The target is the transcriptional antiterminator Rof from the Bacteroidota/Chlorobiota group.

Target sequence: MTDYTPIACDFHDRLESWAVRREAVEVLWRAPEAEHAARTTIEDVFAKDGADWVRLGTGETVRADALVSVGGVPLAKAC

Starting minibinder sequence: SRLLRKAFKAFRNMLQNPGSEDAAEEFILILAEVVRASPAAARRFRGFVQLILDDDEETRRVHARYADRIERVFNQ

Structure prediction before any mutation:
Amino acid sequence: MTDYTPIACDFHDRLESWAVRREAVEVLWRAPEAEHAARTTIEDVFAKDGADWVRLGTGETVRADALVSVGGVPLAKAC
Amino acid sequence: SRLLRKAFKAFRNMLQNPGSEDAAEEFILILAEVVRASPAAARRFRGFVQLILDDDEETRRVHARYADRIERVFNQ
């Protein structure tokens, strides 16, 4: 059973903007049960298995709803 | 939508391959499909493009090569 929560359109588009610019930004995420932080690029934004995913320059792949903030912008979820 | 996600990926690919006419043509074809399928998705994508152009000089430079074709697609 997955409990994925879709992200807001505006937040998705911000992720895409960071992927285009390839600037290192601060990424905070929580997975599987610990909080993680890295200053990294966003290498890809993609859909798989009904969820959006983000591949980081660190090599990590994070489900989008596990993000806490990117570039100082907190995660926004769809209503 | 799956089509809009294809547009985002094709746009990034065009920007990351500035010498590739094939990448630009692929993006333009996908954008035309977005415009036909959903005016709302096209407006969202146009706003996204403008956001990137406002913030990134390299993107402005690559986009300028194809701007007339891209604008014709947005305006039909």

All structures and binding outcomes described here are computed predictions rather than measurements.

With F8Y/K9N/D55Q in place, the binder is predicted to underperform the starting design, which remains the baseline. Y8 retains the phenylalanine's packing against target H12, D13 and E16 and adds a hydrogen bond to D13, while position 9 stays peripheral. In helix 3, Q55 exchanges a salt bridge with target R21 for a hydrogen bond to S17, a residue that binder F48 no longer contacts. The cost cannot be assigned to one substitution.

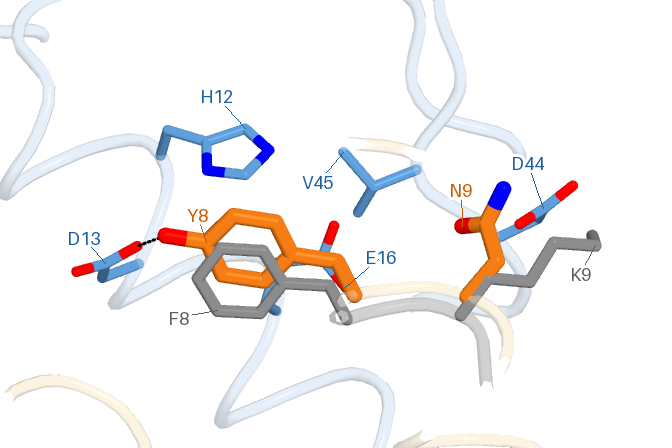
F8Y/K9N near target H12, D13, E16, D44 and V45, with old side chains gray, new ones orange and target residues blue. In every panel, a dashed line is a polar contact in that particular model; the text counts only contacts that most of the models share.

Within the binder, R44Y sharply decreases predicted affinity. This helix 3 arginine lies against target C9 and forms a salt bridge with D13, whereas the mutant cannot be placed reliably. A neutral ring probably cannot replace that charge pairing.

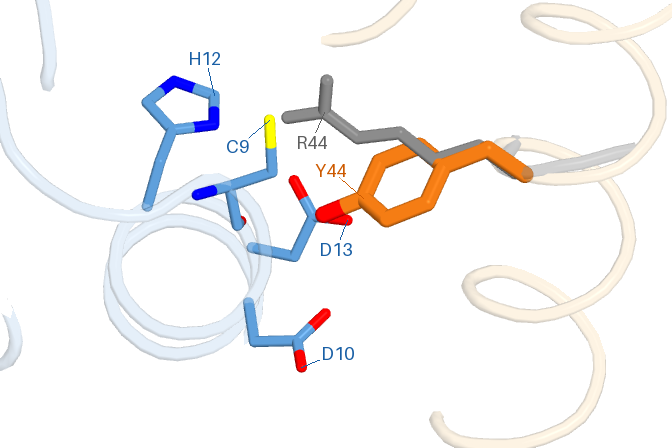
R44Y overlaid on the baseline pose, beside target C9, D10, H12 and D13.

After R44L, the computed affinity is much lower, and the binding mode is again uncertain. Leucine is nonpolar and offers target D13 no countercharge, reinforcing the inference that position 44 needs its charge.

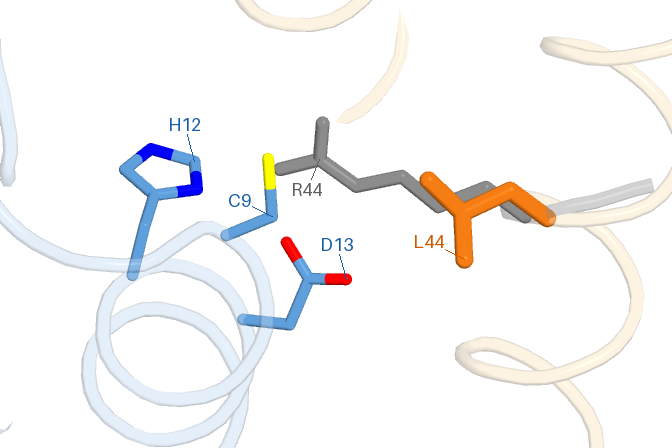
R44L overlaid on the baseline pose, beside target C9, H12 and D13.

The sequence containing Q16S/F48R/D56N is modelled to bind far more loosely, without a dependable pose. In the baseline, Q16 rests against target R22, F48 covers target D13, E16 and S17, and loop residue D56 grazes target R21. Losing the broad aromatic contact is a plausible cause, though not an isolated one.

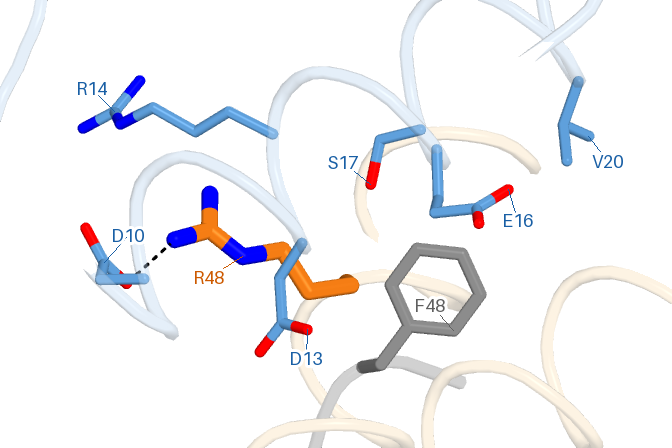
F48R with target D13, E16, S17 and their neighbours.

The K9Y/Q16D/F48Q mutant's affinity is estimated to be far below that of the baseline. No convincing complex emerges. A flexible polar side chain again replaces the ring lying on the target helix, although the two helix 1 substitutions may also contribute.

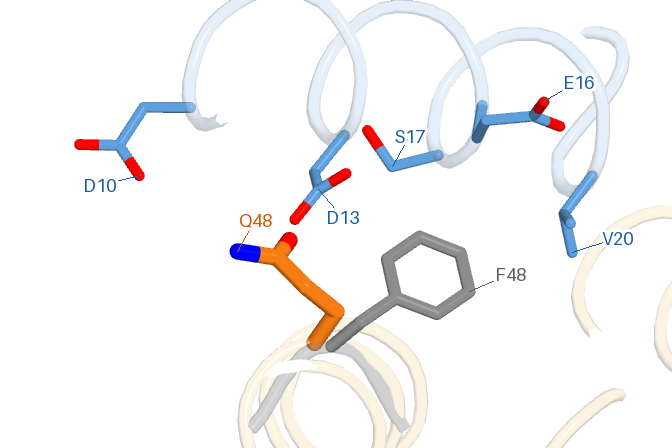
F48Q overlaid on the baseline pose, near target D13, E16 and S17.

If the binder takes on A10I/D55N, its engagement is expected to be impaired. Position 10 makes no persistent contact in either form, and N55 only brushes target R21, where aspartate formed a salt bridge. New contacts from binder K9 to the target V45 backbone and binder I52 to target V20 apparently do not compensate, but either substitution could be responsible.

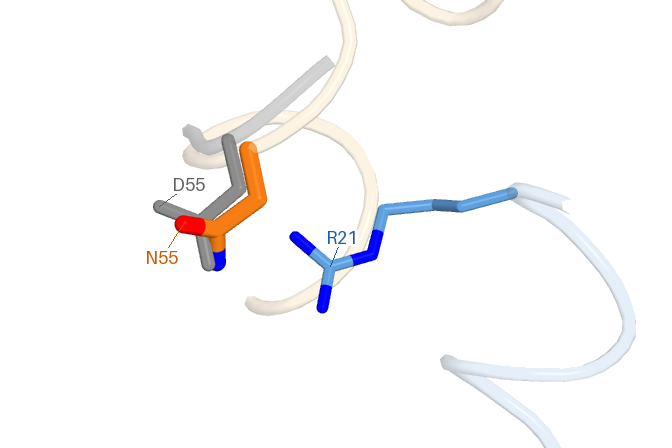
D55N beside target R21.

With F8M in place, the modelled binder falls far short of the baseline and has no well-defined pose. F8 projects from helix 1 onto target H12, D13 and E16. Methionine is also hydrophobic, so this patch seems to need the flat, rigid shape of a ring.

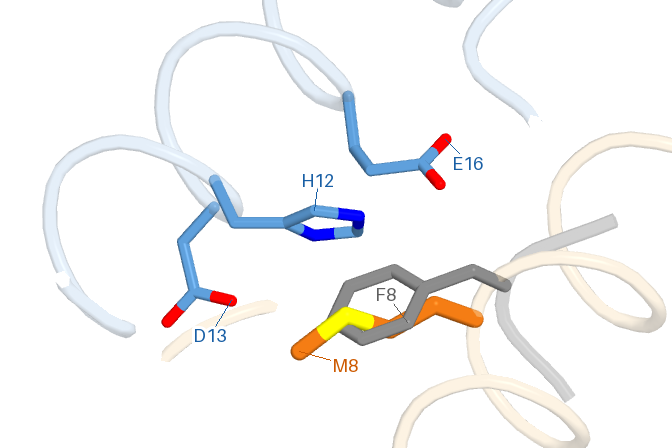
F8M with target H12, D13 and E16.

The F8I/R12K/Q16H change greatly decreases predicted affinity and leaves the complex unresolved. Besides removing the ring and altering the contact with target R22, it replaces binder R12, which bridges target E16 and D44 while lying across A19 and V20. Lysine keeps the charge but may span two carboxylates less readily.

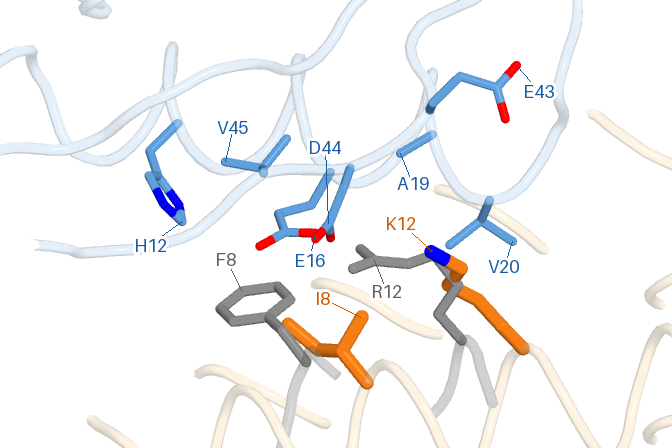
R12K and F8I near target H12, E16, A19, V20 and D44.

After L15M, the predicted affinity is much higher, and this mutant becomes the baseline. Both side chains meet target V20 from helix 1, but binder F11 now joins them there, while K9 and Q16 gain hydrogen bonds to the backbones of target V45 and A19, respectively. Binder K9 also pairs with target D44, and the salt bridge to target R21 passes from D55 to D56. Flexible methionine may let the helix settle more snugly.

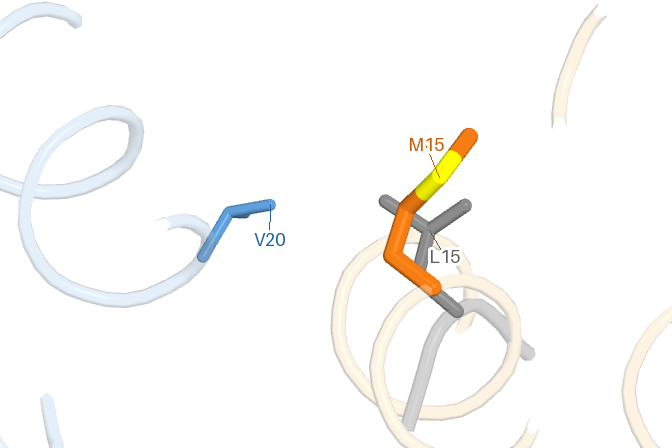
L15M beside target V20.

The sequence containing F8L/D55T/D56S is predicted to bind much more loosely than this baseline, with no trustworthy placement. It removes both the ring at position 8 and the charge paired with target R21. Given the F8M result, the former could be sufficient.

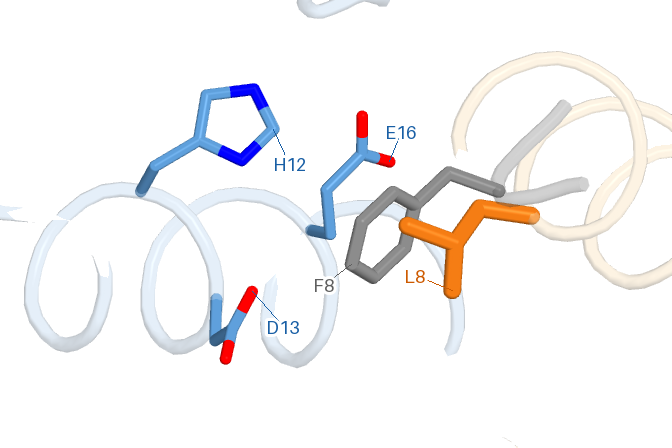
F8L with target H12, D13 and E16.

The F8R/K9F mutant's affinity is estimated to be far lower, and its pose is indeterminate. Arginine seems no replacement for the ring despite the nearby target acids D13 and E16. Nor can a phenylalanine side chain reproduce the bonds from K9 to target D44 and the V45 backbone.

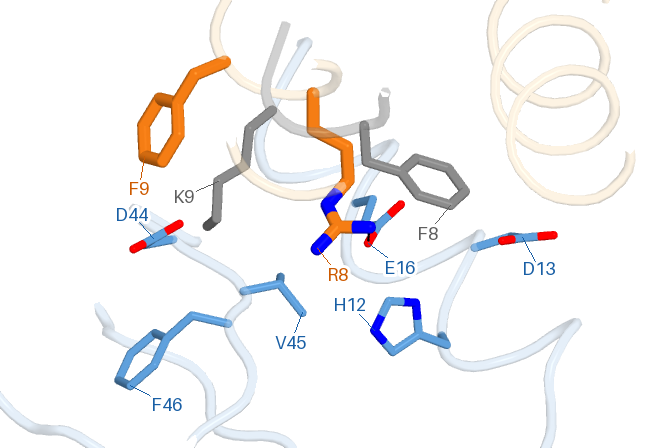
F8R/K9F near target H12, D13, E16, D44 and V45.

If the binder takes on Q16L/F48Y/I52M, its engagement is expected to be roughly preserved, and the baseline stands. L16 still lies against target R22 but forfeits the glutamine's hydrogen bonds. Y48 keeps the aromatic packing and adds a hydrogen bond to the target E16 backbone, while M52 retains target S17 and V20 but loses R21. Gains and losses may cancel.

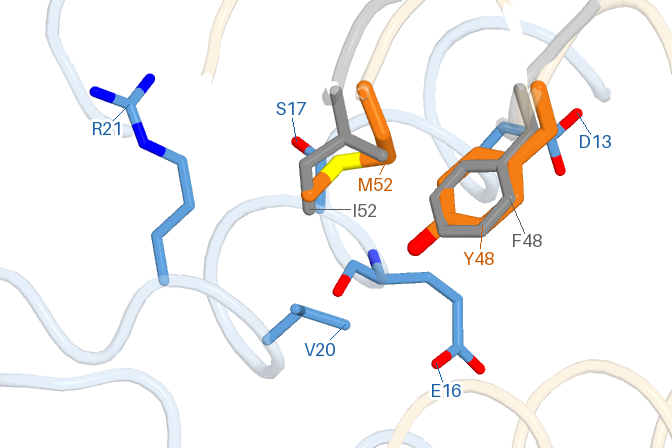
F48Y/I52M with target D13, E16, S17, V20 and R21.

With K6E in place, the binder is predicted to roughly match the baseline, and the substitution is not retained. Neither side chain makes lasting contact with the target, which probably explains why this helix 1 position tolerates charge reversal.

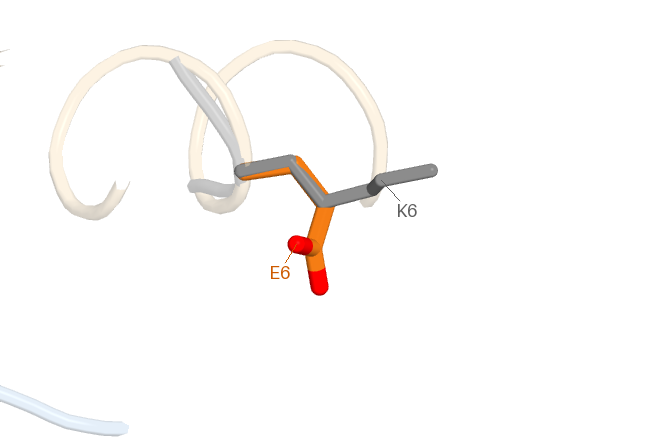
K6E, with no target residue close enough to be drawn.

Within the binder, I52M/T59Y decreases computed affinity. M52 again keeps target S17 and V20 while losing R21, and position 59, in helix 4, only skims target V20 before and after. Since I52M also appeared in a neutral mutant, these contacts do not clearly explain the decline.

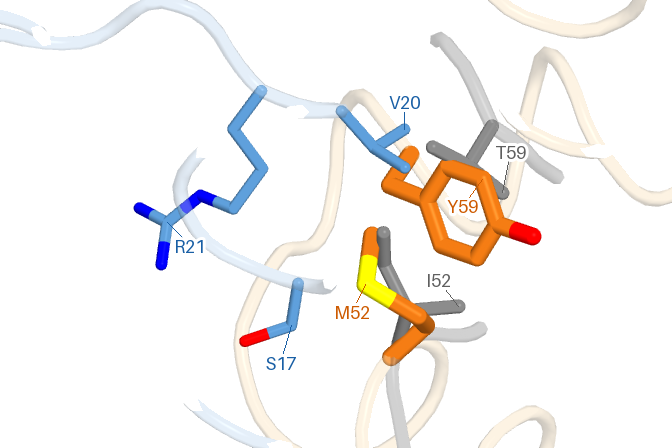
I52M/T59Y near target S17, V20 and R21.

After R12P, the modelled affinity is much lower. Proline still touches target V20 but gives up A19 and the salt bridges to E16 and D44. Binder M15, Q16 and I52 also lose contacts with target V20, A19 and R21, respectively. Lacking a backbone amide hydrogen, proline may distort helix 1 as well as removing its central charge.

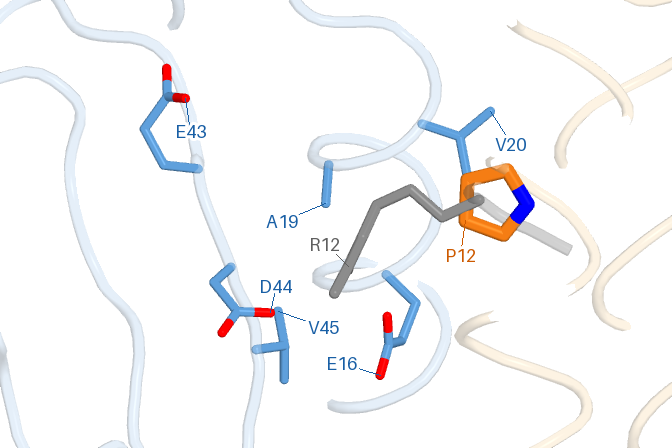
R12P near target E16, A19, V20 and D44.

The sequence containing Q16R is predicted to bind about as tightly as the baseline and is not carried forward. R16 keeps the hydrogen bond to the target A19 backbone and adds one to that of E43. However, it brings a positive charge against target R22, and binder D56 loses its salt bridge, possibly offsetting the gain.

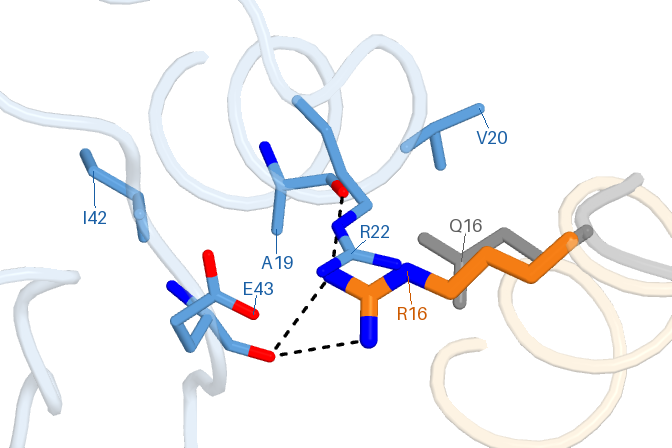
Q16R near target A19, V20, R22 and E43.

The M15I/L51M/I52V mutant's affinity is estimated to be higher, making it the new baseline. I15 stays on target V20, and the smaller V52 keeps target S17 and V20 but releases R21. In helix 3, M51 reaches target D13, whereas leucine had no consistent partner. Binder Q16 gains a hydrogen bond to the target V20 backbone, and binder D56 loses its salt bridge. The added contacts may outweigh those lost, though no substitution can be credited alone.

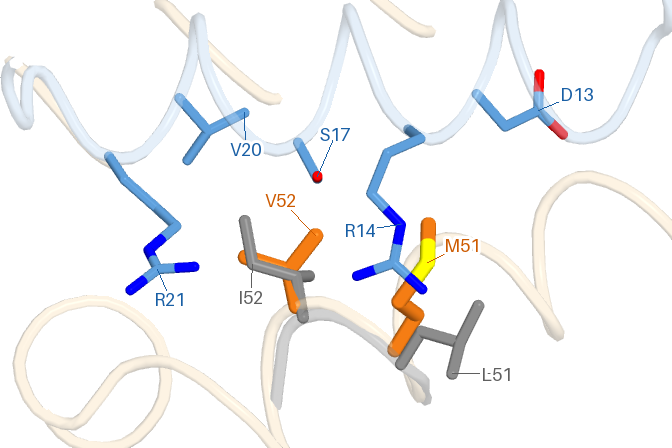
I52V and L51M with target D13, R14, S17, V20 and R21.

If the binder takes on I15E/M51W, its engagement is expected to be severely impaired. No reliable complex is obtained. Glutamate would put a charge against nonpolar target V20, and tryptophan may be too bulky beside target D13; either could account for the result.

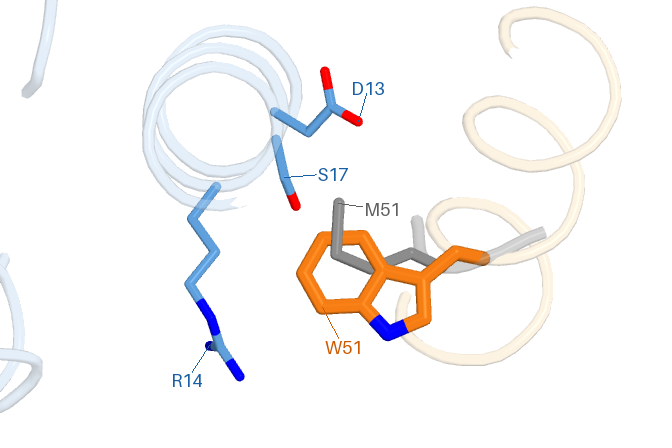
M51W with target D13, R14 and S17.

With D55N/D56S in place, the binder is predicted to outbind the baseline, and both substitutions are kept. N55 now lies against target R21, which D55 scarcely reached, and S56 maintains the loop's contact with that arginine. Neither aspartate forms a salt bridge in this baseline, so removing their charges may cost little. That context, or the different accompanying substitution, could explain the contrast with A10I/D55N.

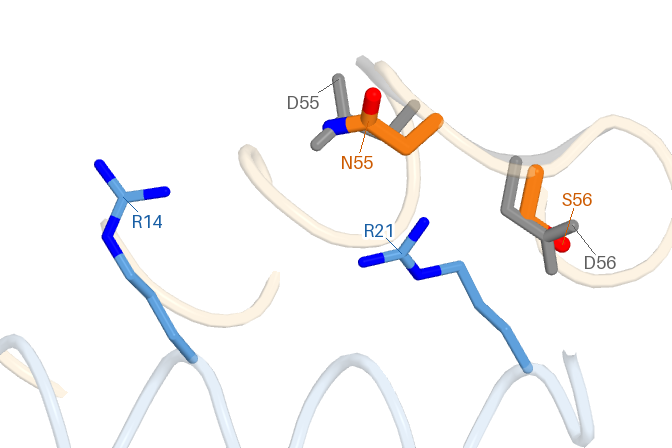
D55N/D56S beside target R14 and R21.

The best design overall carries L15I/L51M/I52V/D55N/D56S and is predicted to bind far better than the start, with a confidently modelled interface.

Final sequence: SRLLRKAFKAFRNMIQNPGSEDAAEEFILILAEVVRASPAAARRFRGFVQMVLDNSEETRRVHARYADRIERVFNQ

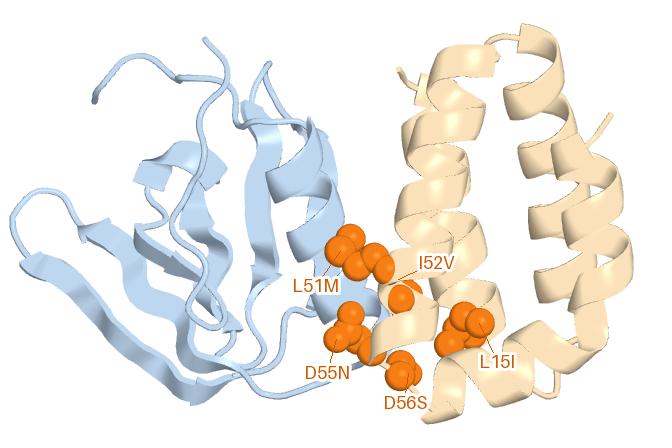
The final complex, with the target pale blue, the binder pale orange and side chains that differ from the start as orange spheres.

The predictions favor a binder that presents helices 1 and 3 to the target helix spanning C9 to R21. Aromatic rings at binder positions 8 and 48 cover the surface around target D13 and E16. Arginines at 12 and 44 pair with target E16 and D44 and with D13, respectively, supported by salt bridges from binder R5 to target D52 and binder K9 to target D44. Target V20 is best surrounded by nonpolar side chains: F11, methionine or isoleucine at 15, and valine or isoleucine at 52. In the favored combination, binder M51 extends the packing across target D13, R14 and S17, binder Q16 hydrogen bonds to the target backbone, and neutral polar residues at 55 and 56 meet target R21.

The predictions disfavor nonaromatic residues at 8, loss of charge at 44 and proline at 12. Less directly, because the evidence comes from combined substitutions, they also argue against arginine or glutamine at 48 and against pairing an acid at 15 with a bulky ring at 51.